The binder covered a mostly helical surface of its target, an NTP pyrophosphohydrolase MazG-like domain-containing protein from Bacillales. Leucine, methionine, tyrosine and valine side chains formed a hydrophobic strip along this surface, with polar residues set among them and a cluster of acidic residues toward one end.

Target sequence: MKELQSFMREYQKEMGWEISDENYARSRDSLLNNYMLLTTEVAEVAEELRKAFNLVREYAEEGMDEELAFQLASDQVKEELGKELADCLAYLIKFYNFFGIDLEESFYGKMDEVRKRRNKDGSLAEK

Starting binder, a miniprotein of 64 residues: MSEERRREALARNPRAIAILGPVVDTLTQDEWAEITAIMLAVSADPRVTDEEALRQLRDLVARR

Predicted complex (target, then binder):
């Protein structure tokens, strides 16, 4: 993850897409803008999921087994879904870079915290 | 994201920022959740127009 974060830092510089750190008012507006752009990317992910579910319904209406239908639908959306998920990750990394947060340390630290809670209190139903 | 949808978001967002910017540092958790729902709806539902989303943001600010 450190290499990915470093790549994105240089990429953001190259493209002129860094969240503004000029002053509070500029940073505030830039953070809000990038939050709203992230919500648009989440909606694009939802749109790809909707396409997959619609394909399953169409195949099943033609008599296809539902599990096979989902396999075919998944294969059809996989490439574009991967691009939309990459866009989401890119926007998330802009926030990490603006606030100077180490992505790898933050992520694994949080996952360890969640693991410890589950071990104490039993299984959480997050599946 | 399609180039068209990206261009639409980039045209819409400055208008949303103009509405929200003056109050953003005092927004409550519930107001942030409402803003998130509005922005998701305008992005995800083609029946929701930019003007409707912006009207909802203005109404949120006016209720304060």
């Amino acid at each position: 993850m450190k290499e990915l974060q470093s790549f994105m830092r240089e990429y953001q510089k190259e493209m002129g897409w860094e969240i503004s750190d000029e002053n509070y008012a500029r940073s505030r507006d830039s953070l809000l803008n990038n939050y709203m752009l992230l919500t648009t990317e989440v909606a694009e992910v939802a749109e790809e999921l909707r396409k997959a579910f619609n394909l399953v319904r169409e195949y099943a209406e033609e008599g296809m087994d539902e599990e096979l239908a989902f396999q075919l639908a998944s294969d059809q959306v996989k490439e574009e879904l991967g691009k939309e998920l990459a866009d989401c990750l890119a926007y998330l990394i802009k926030f990490y870079n603006f606030f100077g947060i180490d992505l790898e340390e933050s992520f694994y630290g949080k996952m360890d915290e969640v693991r410890k809670r589950r071990n104490k209190d039993g299984s959480l139903a997050e599946k | 994201m399609s180039e068209e949808r990206r261009r639409e978001a980039l045209a819409r967002n400055p208008r949303a920022i103009a509405i929200l910017g003056p109050v953003v540092d005092t927004l409550t958790q519930d107001e942030w959740a409402e803003i998130t729902a509005i922005m998701l709806a305008v992005s995800a539902d083609p029946r929701v127009t930019d003007e409707e989303a912006l009207r909802q943001l203005r109404d949120l600010v006016a209720r304060r």

Every structure and effect described here was computed from predicted models of the interface, and none was measured.

The binder used two helices. From the first, L10, N13, A16, I17 and L20 lay along the target between D29 and L37. From the second, W32, T36, M39, L40 and S43 met the target between L32 and V42. Near the binder's N terminus, M1 and R5 faced the acidic cluster. Each mutant was made from the best design so far, called the reference, and compared with it.

The first mutant carried L40Y, in the binder's second helix, where leucine had rested against target T39 and V42. The change was predicted to improve binding, and the mutant became the reference. Tyrosine kept the contact with V42 and exchanged T39 for A43, one turn farther along the target helix. Alanine leaves room above a helix surface, and the longer, flat ring probably covered that spot better than leucine could.

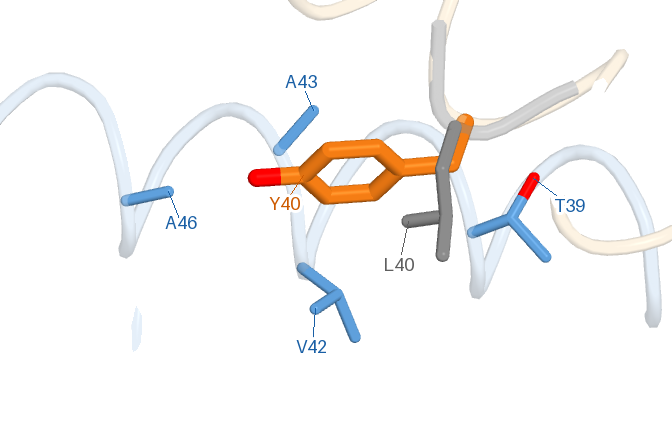
L40Y beside target T39, V42, A43 and A46, with the old side chain in gray, the new one in orange and target residues in blue. These views use one predicted model apiece and draw its polar contacts as dashes; some don't hold up in repeat predictions, and the text doesn't count them.

R5T+L10F altered the first helix. Binder R5 had formed salt bridges with target E44 and E47, and L10 had leaned on target L37. The pair was predicted to impair binding severely. The mutant could not be placed reliably on the target, so its contacts were unknown. Threonine has neither the charge nor the reach for those salt bridges, and phenylalanine may have fitted poorly, but their effects could not be separated.

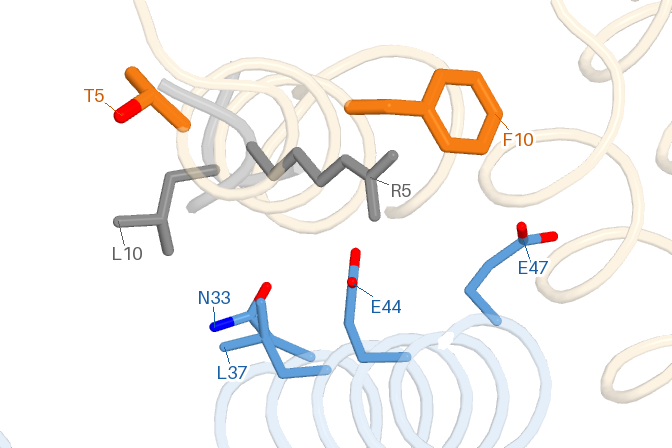
R5T+L10F with target N33, L37, E44 and E47.

In L10E+Y40L, the binder leucine touching target L37 became glutamate, and the tyrosine over target V42 and A43 went back to leucine. Predicted binding was about the same, and the reference stayed. E10 had no consistent partner, while L40 returned to target T39 and V42. The contact between position 10 and L37 thus appeared dispensable here. Since leucine had been the poorer residue at position 40, glutamate may have offset a loss, although the contacts did not show how.

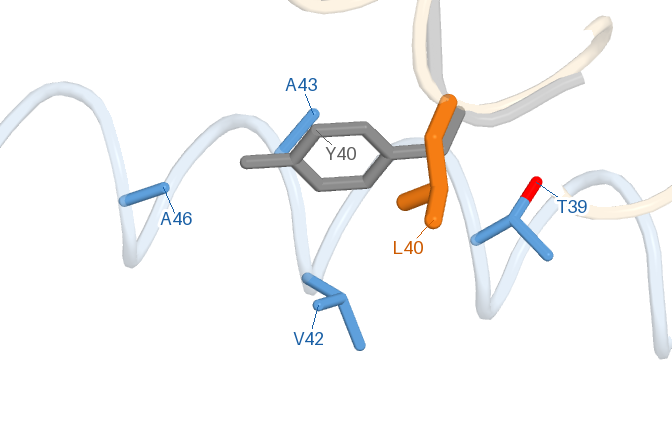
The Y40L change near target T39, V42, A43 and A46.

The next mutant, R5K+R12S, replaced two arginines of the first helix. R5 had paired with target E44 and E47, whereas R12 had only grazed target T40. Together the changes were predicted to impair binding greatly, and no trustworthy arrangement of the complex emerged. Lysine preserves the positive charge, while serine removes it and is less favorable in a helix. That offered a possible cause at position 12, but this mutant isolated neither change.

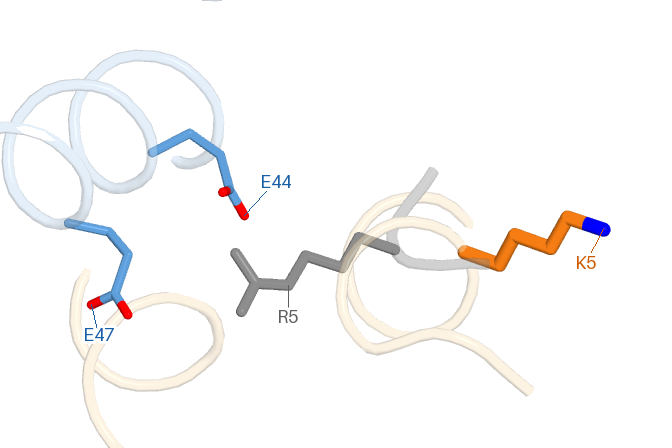
The R5K change opposite target E44 and E47.

N13D changed a first-helix asparagine that had hydrogen-bonded to target N33 and lain against M36. This single change was predicted to impair binding sharply, leaving the binder's position uncertain. Aspartate is almost the same shape as asparagine, but its charged side chain cannot donate a hydrogen bond. The likely costs were a lost donor and a negative charge pressed against methionine on an already acidic target.

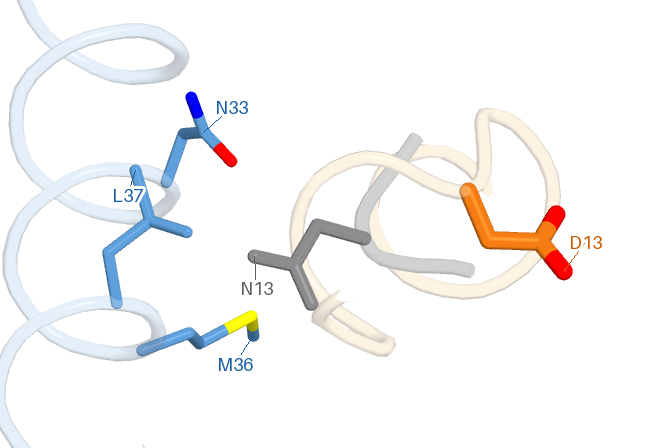
N13D, overlaid on the reference's pose, with target N33, M36 and L37.

V24Q lay in the loop between the binder's helices, where valine had touched target R28. The models predicted that it would impair binding. Glutamine kept that contact and added hydrogen bonds to target R28 and D29, but binder L20 lost its packing against target L32. Exposed hydrogen bonds compete with water and often gain little, so they may not have paid for the lost hydrophobic contact.

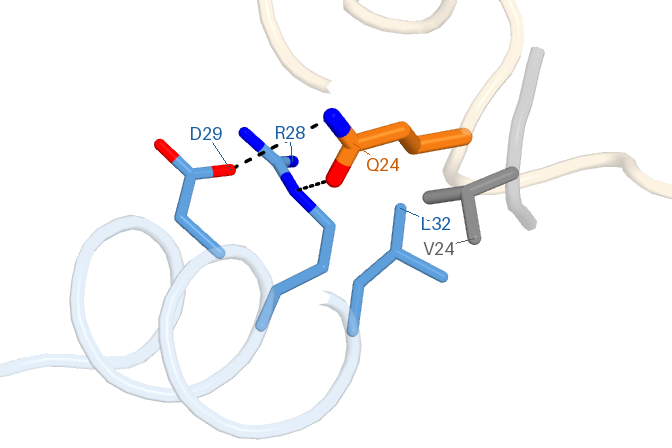
V24Q alongside target R28, D29 and L32.

I17V shortened a first-helix side chain that had nestled among target D29, L32 and N33. Binding was predicted to be impaired. Valine still reached those residues, and binder R6 gained a hydrogen bond to target Y91, but the bond from binder N13 to target N33 disappeared. The extra carbon of isoleucine may have filled the site more completely and held the helix where N13 could meet its partner.

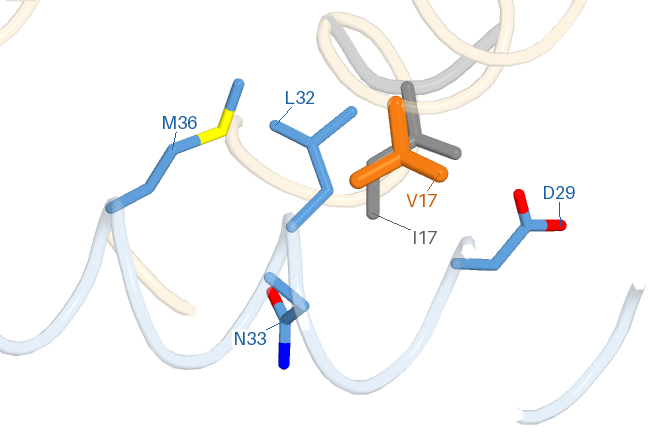
I17V among target D29, L32, N33 and M36.

M1G+L10F+Y40W involved three parts of the interface. Binder M1 had lain against target T40, E41, E44 and Y91, with backbone hydrogen bonds to E41, E84 and D87. L10 had touched target L37, and Y40 had covered V42 and A43. The combination was predicted to impair binding heavily and gave no dependable model of the complex. Glycine would remove the methionine's packing and loosen the terminus, though either enlarged side chain could also have contributed.

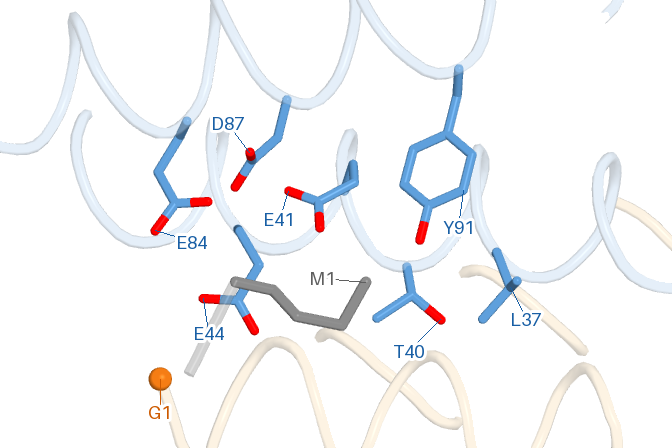
The M1G change, overlaid on the reference's pose, with target T40, E41, E44, E84, D87 and Y91.

E4A+R6Y sat early in the first helix, where E4 had made no lasting contact with the target and R6 had just brushed target W17. This mutant was predicted to improve binding, and both changes joined L40Y in the reference. A4 also lacked a partner, and Y6 touched W17 only lightly, so the contacts did not explain the gain. Alanine might have steadied the helix or eased repulsion from the acidic target, but it was not tested alone.

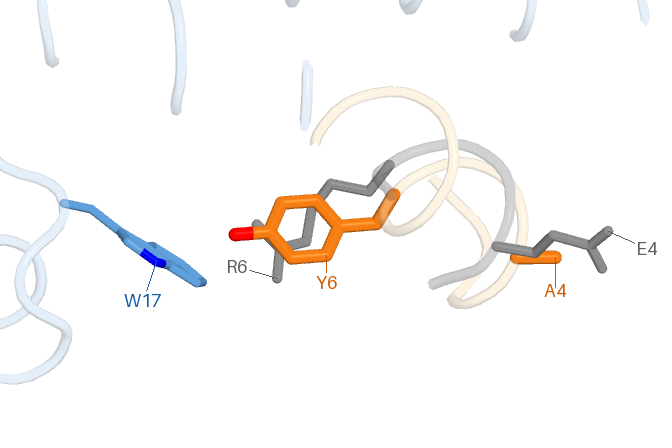
E4A+R6Y with target W17.

Y40L+A44G changed two residues a turn apart in the second helix. Y40 had lain over target V42 and A43, and A44 had been at the edge of contact with A43. The prediction was for impaired binding. Leucine shifted back to target T39 and V42, and glycine remained marginally in touch with A43. Loss of the ring and a more flexible helix were both plausible causes.

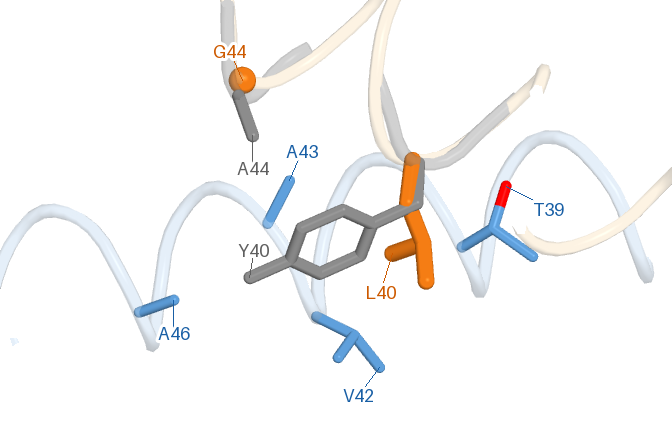
Y40L+A44G facing target T39, V42, A43 and A46.

Y40L was then made alone, removing only the ring that covered target V42 and A43. It too was predicted to impair binding. Leucine again settled on T39 and V42. This reversal of the first mutant showed that the preference for tyrosine held in a second background, and it supported the inference that reaching A43 was useful.

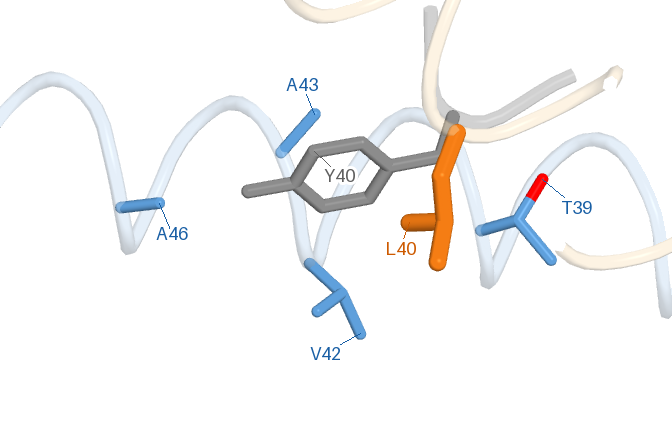
Y40L against target T39, V42, A43 and A46.

P14A+Y40L combined the same replacement over target V42 and A43 with a change at a first-helix proline that had no regular target contact. Relative to the reference, the pair was predicted to impair binding. A14 found no partner, L40 took up its usual place on T39 and V42, and binder Y6 gained a contact with target L37. Any benefit from removing the proline was apparently too small to make up for the tyrosine.

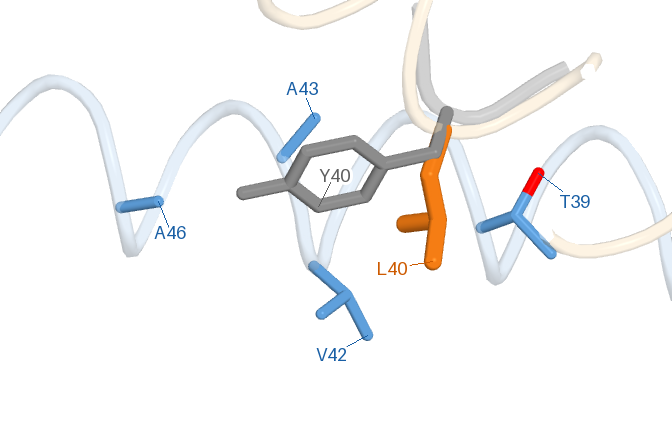
The Y40L change of this pair, with target T39, V42, A43 and A46.

G21S+Y40I made one change in each helix. The backbone of binder G21 had hydrogen-bonded to target R28, while Y40 had rested on V42 and A43. A large impairment of binding was predicted. Serine bonded to target D29 instead, and isoleucine made only glancing contact with T39 and A43. Isoleucine branches close to the backbone and seemed poorly shaped to span this patch, although serine may also have disturbed the end of the first helix.

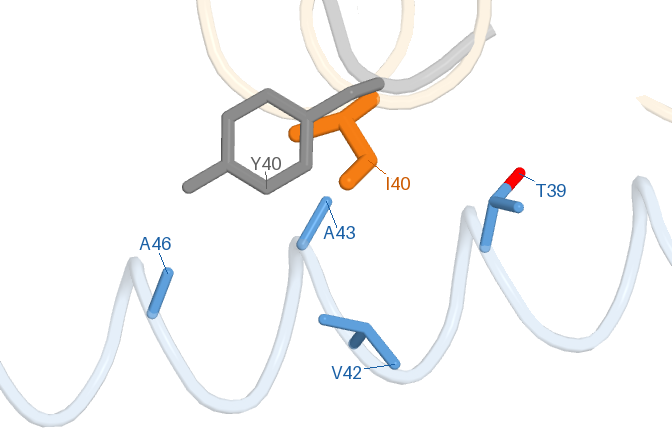
The Y40I change beside target T39, V42, A43 and A46.

S2N+Y6W replaced two lightly engaged binder residues: S2, in the N-terminal loop, had skimmed target E44, and Y6 had skimmed W17. These changes were predicted to impair binding drastically, and the models settled on no convincing placement. Such faint original contacts could not account for the result. Asparagine may have altered the backbone next to M1, or tryptophan may have been too bulky for its surroundings.

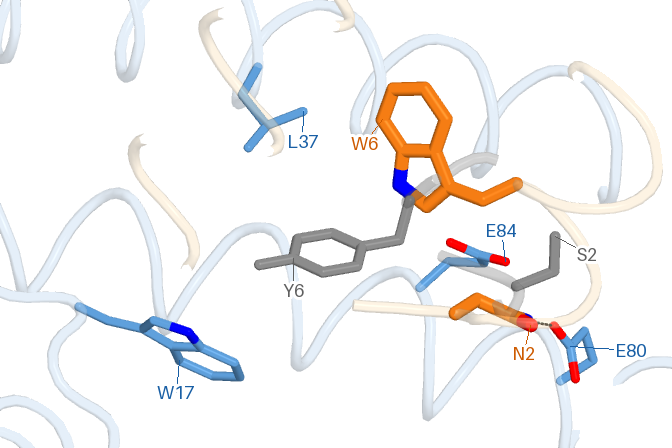
S2N+Y6W with target W17, L37, E80 and E84.

A44G, now on its own, removed a second-helix methyl group that had scarcely reached target A43. This was predicted to impair binding. Glycine kept a similarly faint contact, and binder T36 even gained packing against target Y35. The likelier explanation lay within the binder, because glycine makes a helix more costly to form, and this helix carried Y40 and S43.

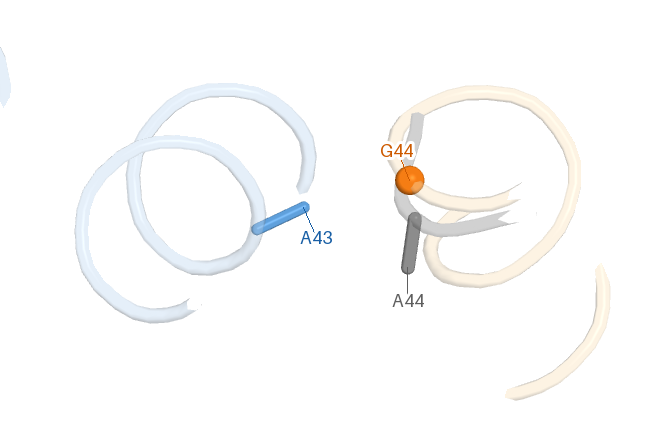
A44G next to target A43.

Y6R+P14A+Q29R restored arginine where tyrosine had lightly touched target W17, and changed P14 and Q29, one in each helix and neither in steady contact with the target. The three together were predicted to improve binding, and the mutant became the reference. R6 now packed against W17, while A14 and R29 had no stable partners. Binder L10 picked up its contact with target L37, and G21 lost its backbone bond to target R28. Replacing proline may have let the first helix seat better, and added positive charge may have suited the acidic target, but no single change could be credited.

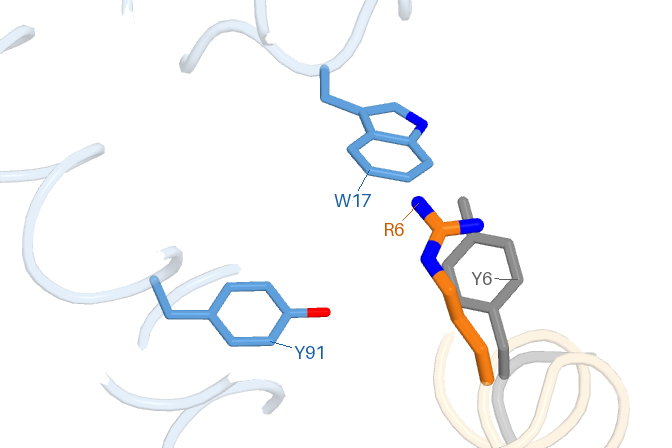
The Y6R change near target W17 and Y91.

R5K by itself exchanged the binder arginine that had lain along target E44 and formed salt bridges with E44 and E47. Binding was predicted to be essentially unchanged, so arginine was retained. Lysine kept only the salt bridge to E44, which suggested that a positive charge there was enough. It also cast suspicion on R12S, or on the combination, in the earlier R5K+R12S mutant, although the reference had changed since then.

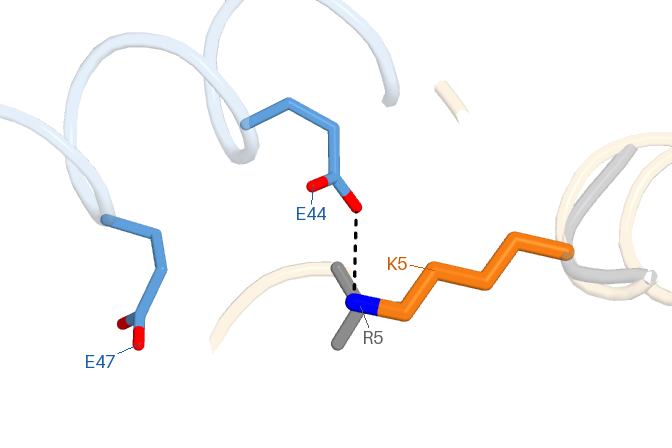
R5K with target E44 and E47.

L10P+R12K changed the first-helix leucine that touched target L37 and the arginine that grazed target T40. The models predicted the pair to impair binding strongly. Proline still touched L37, and lysine had no steady partner. Farther away, binder M1 lost its packing against target T40 and its backbone bonds to E41 and D87. New contacts from binder R6, V24 and M39 to target D87, L32 and T39, respectively, did not compensate. Proline lacks the backbone NH needed within a helix and probably displaced the terminus by distorting it, though a part for R12K could not be excluded.

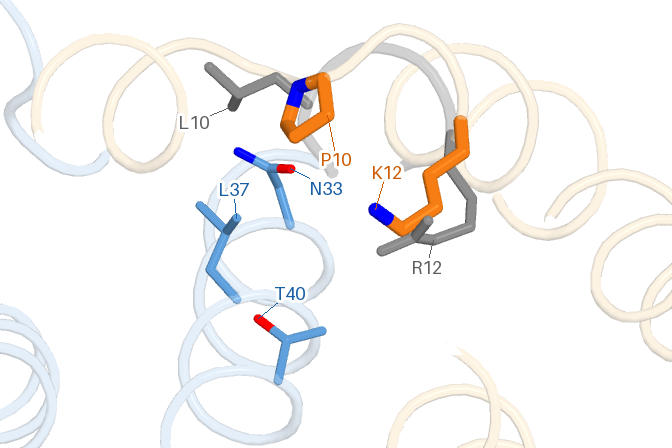
L10P+R12K with target N33, L37 and T40.

The best design overall was the reference produced by Y6R+P14A+Q29R. With position 6 back at arginine, it differed from the start by E4A+P14A+Q29R+L40Y, which together were predicted to improve binding greatly, and its interface was modelled with confidence.

Final sequence: MSEARRREALARNARAIAILGPVVDTLTRDEWAEITAIMYAVSADPRVTDEEALRQLRDLVARR

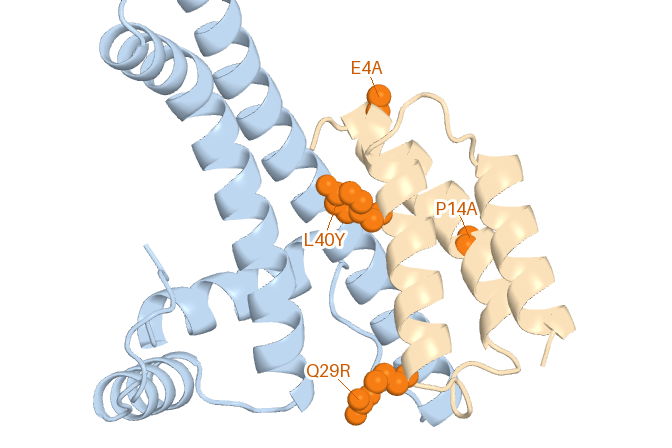
The whole final complex, with the target in pale blue, the binder in pale orange and the side chains of E4A+P14A+Q29R+L40Y as orange spheres.

On this target, the predictions favored a binder that covered the hydrophobic strip with A16, I17, L20, W32 and M39 and hydrogen-bonded to it through N13, T36 and S43, though of these only N13 and I17 were varied. Position 13 did better with a neutral amide than an acid, position 17 with isoleucine than valine, and position 24 with valine than glutamine. The clearest single gain was tyrosine at position 40, over target V42 and A43. At the acidic cluster, the favored designs kept M1 seated with its backbone bonds and had arginine or lysine at position 5.

The predictions also favored the combinations that brought alanine to positions 4 and 14 and a more positive overall charge, with R6 against target W17. They disfavored leucine at position 40 and glycine at position 44. Proline or phenylalanine at position 10, isoleucine or tryptophan at position 40, tryptophan at position 6 and replacements of R12 all warranted caution, though each was seen only alongside other changes.